The target is an N-acetyltransferase from Micrococcales: MSEVLVNGEVPIVRDDAENNRYVIEAGSDRLGLIDYRLRGENIALIHTEVDKSKSVPGLARLLVTEALADARARGLGVLPYCPYVLHTIDRNREDFLDLVPEGRRAEFKLD

The starting binder is a nanobody, numbered sequentially along its chain: DVQLQASGGGSVQAGGSLRLSCVASQNISNFLFMGWYRQVPGSQRERVALIVGDTIFIAGSVEGRFTISRDNAKNSIYLQMNNLKPEDSAVYYCRALRRYSYWGQGTQVTVSS

Structure prediction before any mutation:
């Protein structure tokens, strides 16, 4: 395993609901985000962005997996429009596929 | 289901060391991430150290003093805590993520000056 430190802080993922996005932060630094839209019982994850100047292995993975965990805790289905989120679900189907509504899986090629 | 059991806490003088262990009831090789958190009464639980895939994130307040590690054969993660300070006193919790987020029972660390 490779050790990577981000500004000497463990990143925190939180729901910035006022701006419809999950954010990943280390102290006062925002390192990335996932833009979302709530769609009834579902959350559409639209766009994932990680600050290139602070590009650290595992950062986007932490952001996306925490966002998916939060969606599950809230009882939300996930619509993975963002390619990174879609890829994460596709590579980890046994953990995340059930978050994608069954009738929507074909749209994302997750059937 | 996944159960996590944390242990290794105790009382120690400042400058001392402790090693926390978190044993999972199931194979941990497929966890998406695992980590250690700590909580002081009246405060929110703070992140101490995470293993995310092949990457380790460590809090600045413990950088250079604490080391997180994983042993897949023993279904365990560890937190080696060196040069302990009174401000490290807290209940320490381990967490693992697969389908659900699983939390261990806390283990108390008390550091006296």
């Amino acid at each position: 395993m490779s050790e990577v430190l981000v500004n000497g802080e463990v990143p925190i993922v939180r729901d910035d609901a006022e701006n419809n996005r999950y954010v990943i932060e280390a102290g006062s630094d925002r390192l990335g985000l996932i833009d979302y839209r709530l769609r009834g019982e579902n959350i559409a994850l639209i766009h994932t962005e990680v600050d290139k100047s602070k590009s650290v292995p595992g950062l986007a993975r932490l952001l996306v997996t925490e966002a998916l965990a939060d969606a599950r805790a809230r009882g939300l289905g996930v619509l993975p429009y963002c390619p990174y989120v879609l890829h994460t679900i596709d590579r980890n189907r046994e953990d995340f596929l059930d978050l994608v509504p069954e009738g929507r899986r074909a749209e994302f090629k997750l059937d | 289901d996944v159960q996590l059991q944390a242990s290794g806490g105790g009382s120690v003088q400042a400058g001392g060391s402790l090693r926390l262990s978190c044993v999972a009831s199931q194979n941990i090789s497929n966890f998406l991430f695992m980590g250690w958190y700590r909580q002081v009464p009246g405060s929110q639980r703070e992140r101490v150290a995470l293993i995310v895939g092949d990457t380790i994130f460590i809090a600045g307040s413990v950088e250079g003093r604490f080391t997180i590690s994983r042993d897949n054969a023993k279904n365990s993660i560890y937190l080696q805590m060196n040069n302990l300070k009174p401000e490290d006193s807290a209940v320490y919790y381990c967490r693992a993520l697969r389908r659900y987020s699983y939390w261990g029972q806390g283990t108390q660390v008390t550091v006296s000056s």

All structures here are computed, and their implications for binding are predictions that no experiment has tested.

## Mutant 1

Does L32→E/F57→L reduce predicted binding to the target?

Yes, sharply, so the starting design remains the current lead. The binder's L32, in CDR1, rests against target T65 and F96, while its F57, in CDR2, nestles among target P11, V56, G58 and L59. The mutant cannot be placed reliably. A charge beside a target phenylalanine and the loss of a broad binder ring could each be costly.

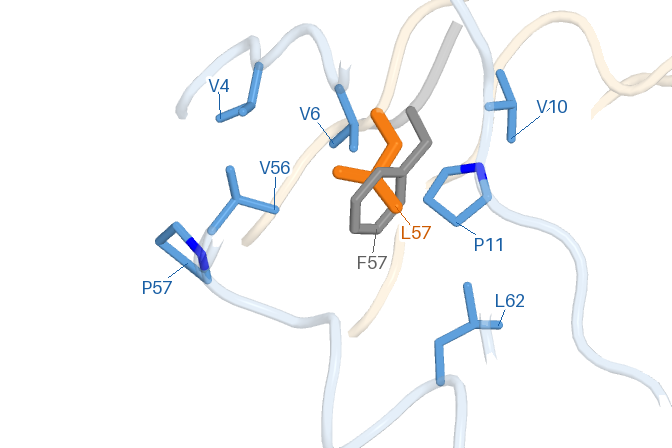
F57→L near target V10, P11 and V56, with the old side chain gray, the new one orange and target residues blue. Here and below, any dashes link polar atoms that lie close in one sampled model; the description keeps to bonds found in a majority of the models.

## Mutant 2

Is the binder expected to bind better with V52→M/T55→K?

No, worse. In CDR2, V52 meets target R61 and L62, and T55 touches target V4 and P57, hydrogen-bonding to the latter's backbone. Both replacements are longer and may be hard to accommodate, though the mutant's position is too uncertain to tell.

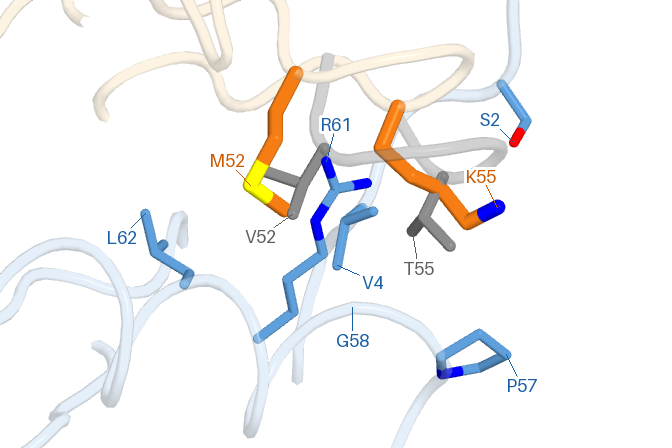
V52→M/T55→K near target V4, P57, R61 and L62.

## Mutant 3

Can you tell whether L50→P/D54→L affects binding?

It seems to: predicted binding weakens. At CDR2 position 50, proline keeps leucine's contact with target V10 but loses L62, and neighboring binder I51 leaves target M1. L54 preserves aspartate's backbone hydrogen bond to target S2. The lost nonpolar contacts may explain the decline.

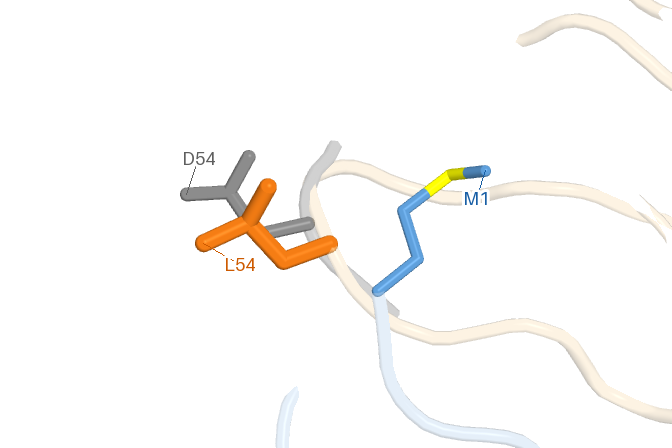
D54→L beside target M1.

## Mutant 4

How is predicted binding affected by G53→Y/R95→K?

Negatively. In CDR2, tyrosine lies against target R61, which glycine only grazed. In CDR3, however, R95's salt bridge to target E66 dwindles to a faint contact with lysine. The charge is unchanged, so arginine's reach and forked tip may matter.

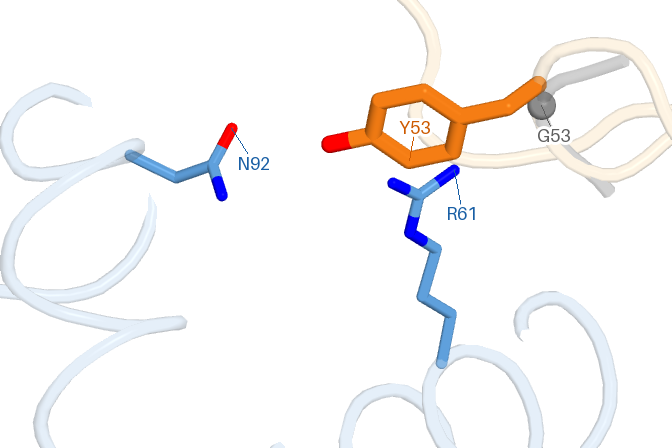
G53→Y near target R61 and N92.

## Mutant 5

Does L97→A/R99→Q reduce binding in the model?

Yes, greatly, and no dependable binding position emerges. In CDR3, L97 covers target T65 and A69, while R99 forms a salt bridge with target D98 and a backbone hydrogen bond to target R72. Alanine offers less nonpolar surface and glutamine has no charge, so either could contribute.

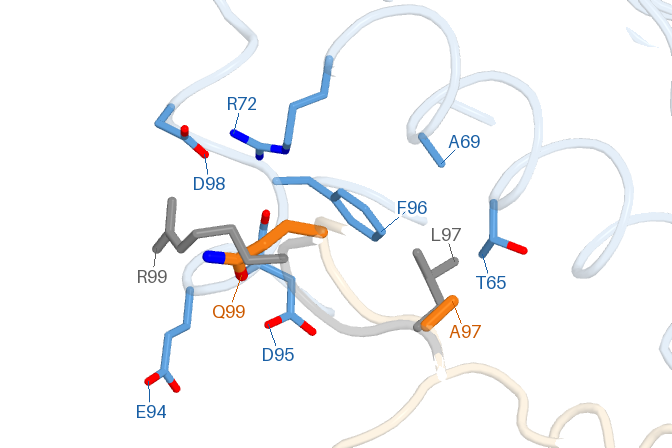
L97→A/R99→Q near target T65, A69, R72 and D98.

## Mutant 6

Does the binder make a better predicted partner with L50→Y/L97→M?

No, a much worse one, whose placement is uncertain. The binder's L50 sits against target V10 and L62, and its L97 against target T65 and A69. Tyrosine is bulkier and methionine more flexible, so leucine's shape may matter at one or both sites.

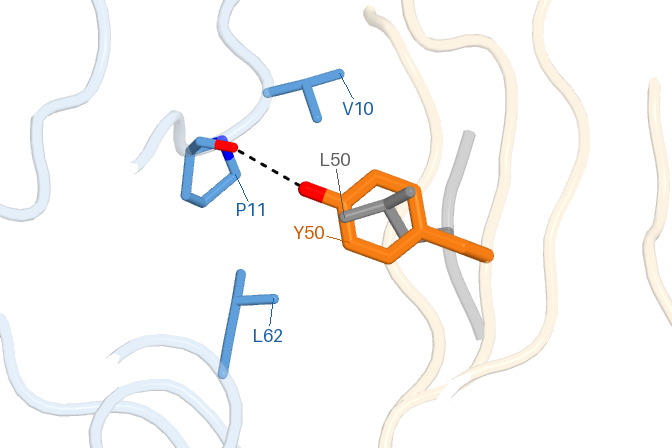
L50→Y near target V10, P11 and L62.

## Mutant 7

Can you tell whether T55→I/F57→I alters binding?

It appears to: computed binding falls steeply, with no reliable fit. Isoleucine lacks both the hydroxyl that T55 can offer target P57's backbone and the flat ring that F57 sets against target P11 and V56. Being hydrophobic does not seem to be enough.

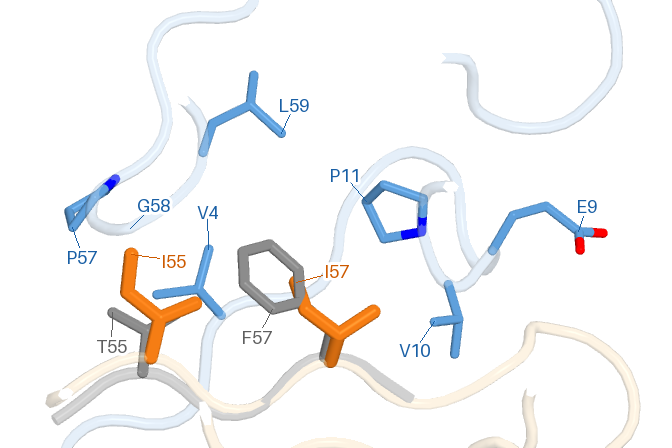
T55→I/F57→I laid onto the earlier design's pose, near target V4, P11 and P57.

## Mutant 8

What does G53→Y/F57→V do to predicted binding?

It weakens it severely, leaving the complex ill defined. Tyrosine adds bulk near target R61, and valine offers much less surface to target P11, V56 and L59. G53→Y still allowed a defined complex in mutant 4, which casts suspicion on losing the binder's F57.

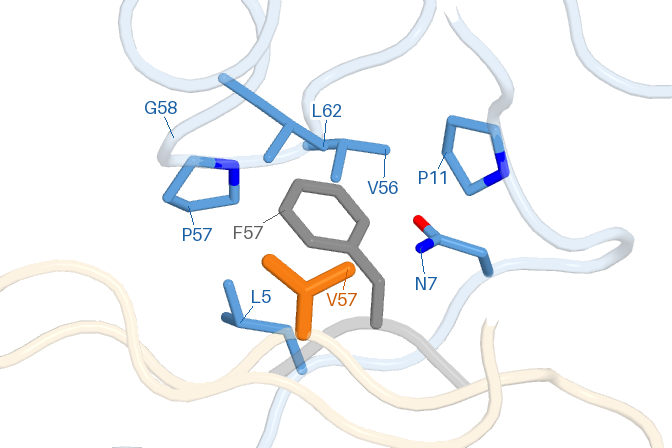
F57→V near target P11, V56, P57 and G58.

## Mutant 9

Is G53→D/I56→S expected to reduce binding?

Yes, by a wide margin. In CDR2, I56 pairs its backbone with target S2 and V4 and leans on E3. Serine may support that strand-like pairing less well, and aspartate restricts glycine's backbone freedom, even if its charge could suit target R61. With no trustworthy pose, both explanations are tentative.

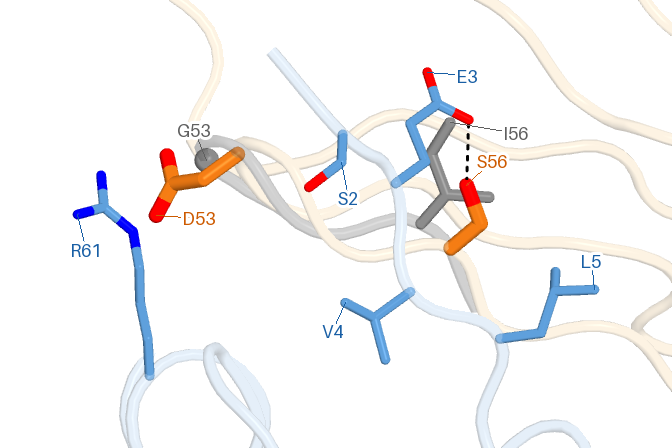
G53→D/I56→S near target S2, E3, V4 and R61.

## Mutant 10

Does the model favor binding with V52→L/F57→L?

No, it predicts weaker binding and cannot settle the binder's position. Leucine lengthens the side chain facing target R61 and L62, while the ring beside target P11 disappears again. Every mutant so far that replaces F57 has fared worse, though always alongside another change.

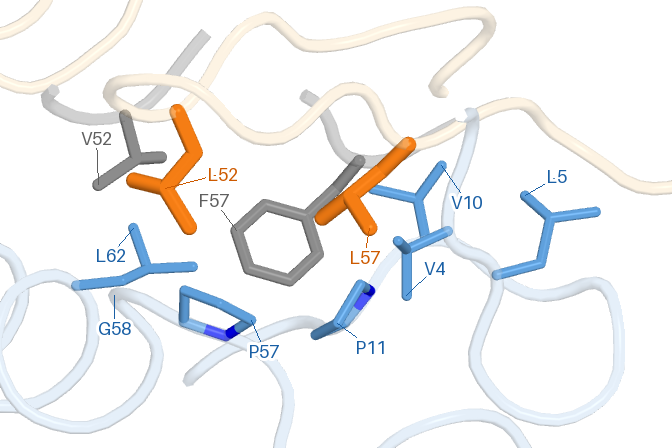
V52→L/F57→L near target V10, P11, G58 and L62.

## Mutant 11

Can you tell whether T55→N/I56→L influences binding?

It seems to: modeled binding declines, and the pose is unclear. These neighboring binder residues meet target S2, E3, V4 and P57. Asparagine stays polar and leucine stays nonpolar, but both move the side chain's branch outward. Which change matters is unresolved.

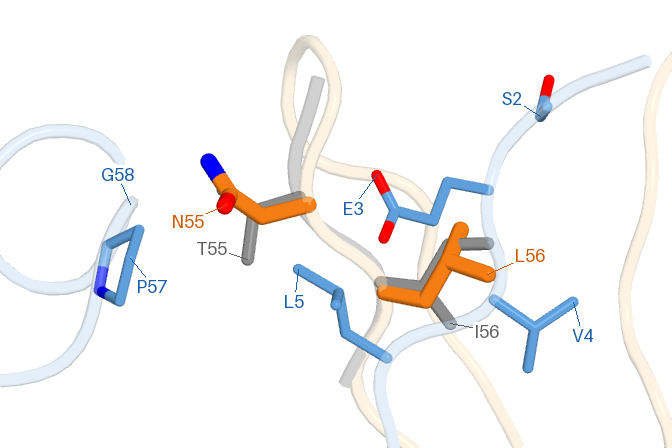
T55→N/I56→L near target S2, E3, V4 and P57.

## Mutant 12

How is predicted binding affected by L32→F/V52→L?

Positively, and this mutant becomes the current lead. F32 keeps leucine's contacts with target T65 and F96 and adds R61 and N92, suggesting that a broad ring suits this patch. L52 retains target L62 and trades R61 for G58. Binder T55 loses its packing against target P57 but keeps the hydrogen bond. Both changes carry forward, with the credit undivided.

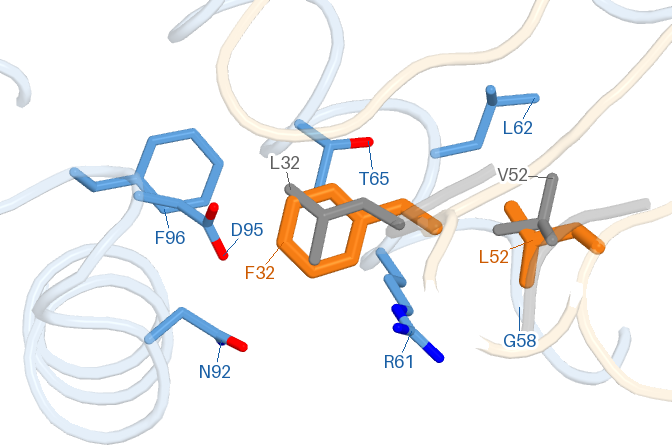
L32→F/V52→L near target G58, R61, L62, T65, N92 and F96.

## Mutant 13

Does F33→Y/T55→S reduce predicted binding?

Yes, it reduces it. In CDR1, tyrosine gains a hydrogen bond to target E66 and contact with T65, but gives up phenylalanine's contact with L62. S55 loses threonine's hydrogen bond to target P57, merely brushing S2, G58 and R61, and binder I56 slips off target E3. The new bond apparently cannot offset these losses.

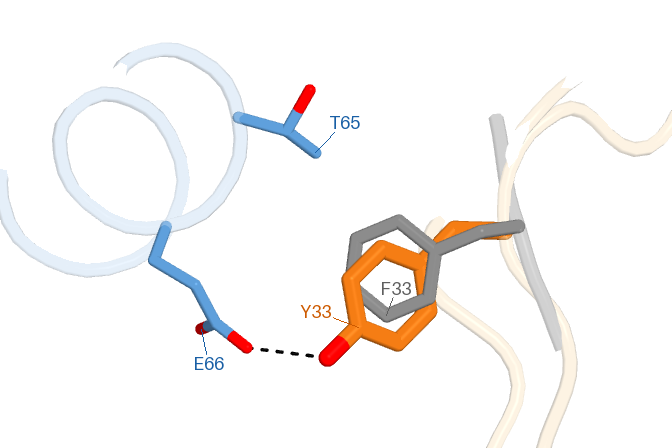
F33→Y near target T65 and E66, with the old binder laid onto the new pose.

## Mutant 14

Is the binder predicted to bind better with F32→A/T55→I?

No, far worse, with no credible pose. Alanine's methyl group cannot span target R61, T65, N92 and F96 as the ring does, and isoleucine removes the hydroxyl near target P57. Either could be responsible.

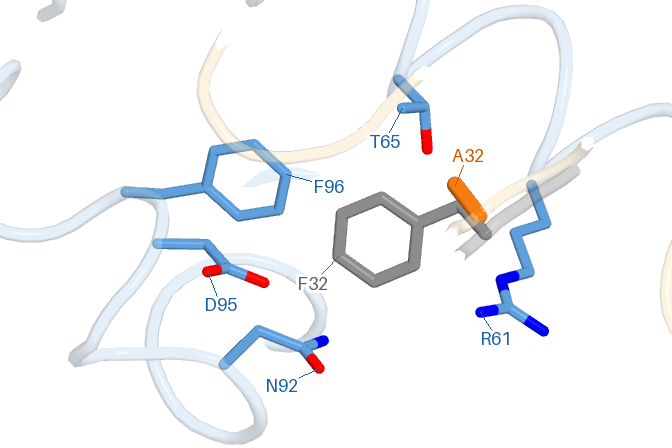
F32→A near target R61, T65, N92 and F96.

## Mutant 15

Can you tell whether I56→L/I58→Y affects binding?

It seems to: predicted binding drops heavily, and the binder's placement is doubtful. Its I56 touches target E3 and L5 and pairs with V4's backbone, while its I58, also in CDR2, only skims target G8, E9 and V10. A large tyrosine might disturb the pairing of the two chains.

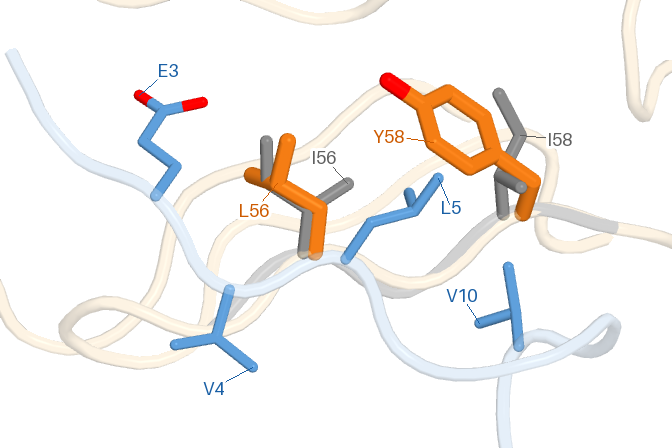
I56→L/I58→Y laid onto the earlier design's pose, near target E3, V4, L5 and V10.

## Mutant 16

How does computed binding respond to L97→E/Y100→K?

Very badly, and no convincing complex forms. In CDR3, glutamate replaces the leucine covering target T65 and A69, close to acidic E66. Lysine replaces the ring lying against target R72, itself positive. Both changes could bring like charges together.

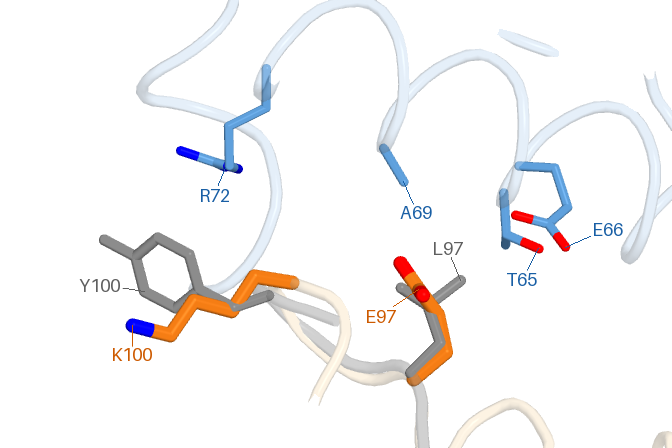
L97→E/Y100→K laid onto the earlier design's pose, near target T65, E66, A69 and R72.

## Mutant 17

Does N30→D/I56→L reduce predicted binding?

No, it greatly increases it, and both changes enter the current lead. L56 keeps isoleucine's contacts with target E3, V4 and L5 and adds backbone hydrogen bonding to V6. Binder L50 gains target P11, and framework R70 exchanges target M1 for a salt bridge with E3. CDR1 position 30 has no lasting target contact before or after, so the contacts do not explain its role.

Closer strand pairing may underlie the gain. Yet I56→L also appears in mutants 11 and 15, so its effect seems to depend on the accompanying changes.

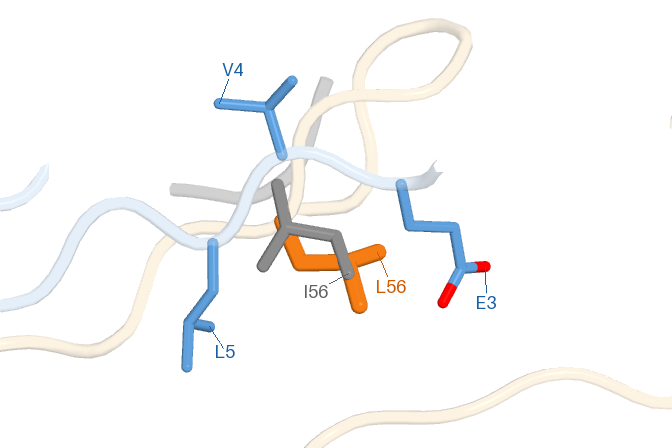
I56→L beside target E3, V4 and L5.

## Mutant 18

Does L50→I/Y100→F make for better binding in the model?

No, much worse. I50 touches target V10 in place of P11, while F100 keeps tyrosine's contact with target R72. Binder F32 loses target N92, D95 and F96 and gains L62. Binder T55 and L97 pick up target V4 and E66, respectively. These conservative changes appear to shift the interface, and the displaced F32 ring may be the main cost.

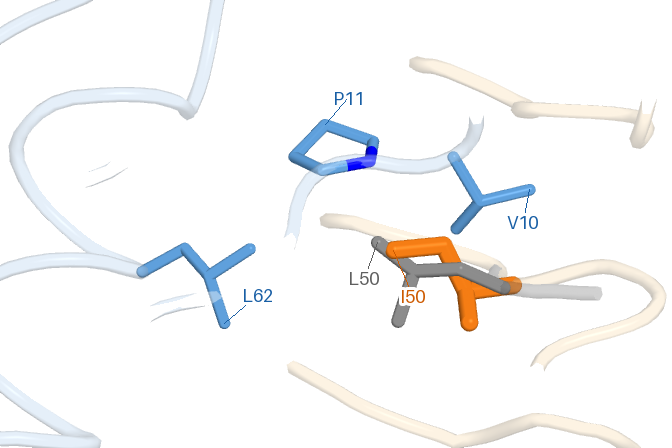
L50→I near target V10, P11 and L62.

## Mutant 19

Can you tell whether T55→A/R99→K affects binding?

It doesn't appear to: the prediction is about the same, and the current lead stays. A55 only grazes target V4 and V6, where threonine rested against V6. K99 keeps arginine's contacts with target R72 and D95 but loses the hydrogen bond to E94's backbone. Binder F32 also loses target R61, A59 loses V10, and G60 loses its backbone bond to G8. The contacts do not explain why these losses cost so little.

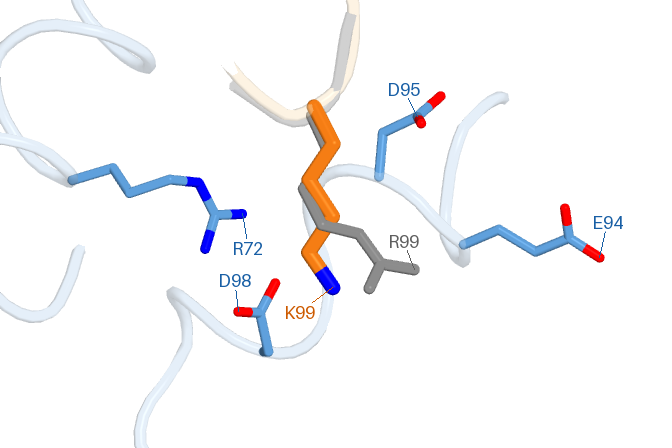
R99→K near target R72, E94, D95 and D98.

## What the target wants

The best design overall is mutant 17, which carries N30→D/L32→F/V52→L/I56→L and is predicted to bind far better than the start: DVQLQASGGGSVQAGGSLRLSCVASQNISDFFFMGWYRQVPGSQRERVALILGDTLFIAGSVEGRFTISRDNAKNSIYLQMNNLKPEDSAVYYCRALRRYSYWGQGTQVTVSS

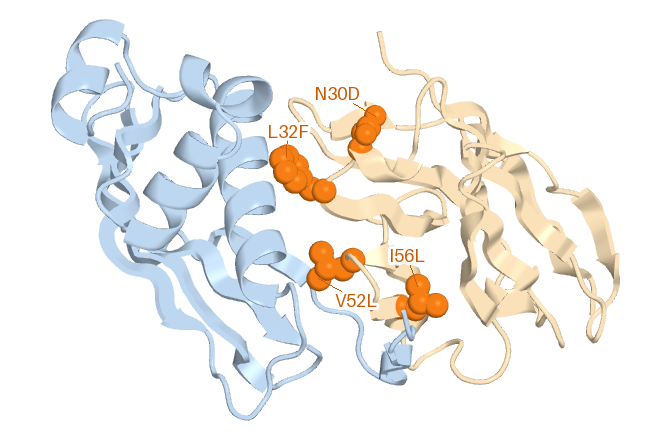
The final complex, with the target pale blue, the binder pale orange and side chains that differ from the start as orange spheres.

The predictions favor a binder that pairs its backbone with the target's N-terminal strand. Binder D54, L56, I58 and G60 hydrogen-bond along target V4, V6 and G8, with R70 pairing with target E3. Alongside, the models favor an aromatic F57 against target V6, V10, P11 and V56, and leucines at binder positions 50 and 52, against target P11 and G58/L62 respectively.

On the target's helices, the preferred binder residues are F32 over T65 and F96, F33 over L62 and E66, L97 over T65 and A69, and Y100 against R72. Positive side chains suit the acidic residues nearby: binder R47 and R95 form salt bridges with target E66, and binder R98 with target E94 and D95.

Binder positions 55 and 99 show some latitude, since alanine and lysine are tolerated together. The predictions discourage removing the ring at 32 or 57, replacing L50, L97, R95 or G53, adding bulk at 55 or 58, and putting charges on nonpolar contacts. Because every mutant combines changes, these preferences are inferences about individual positions.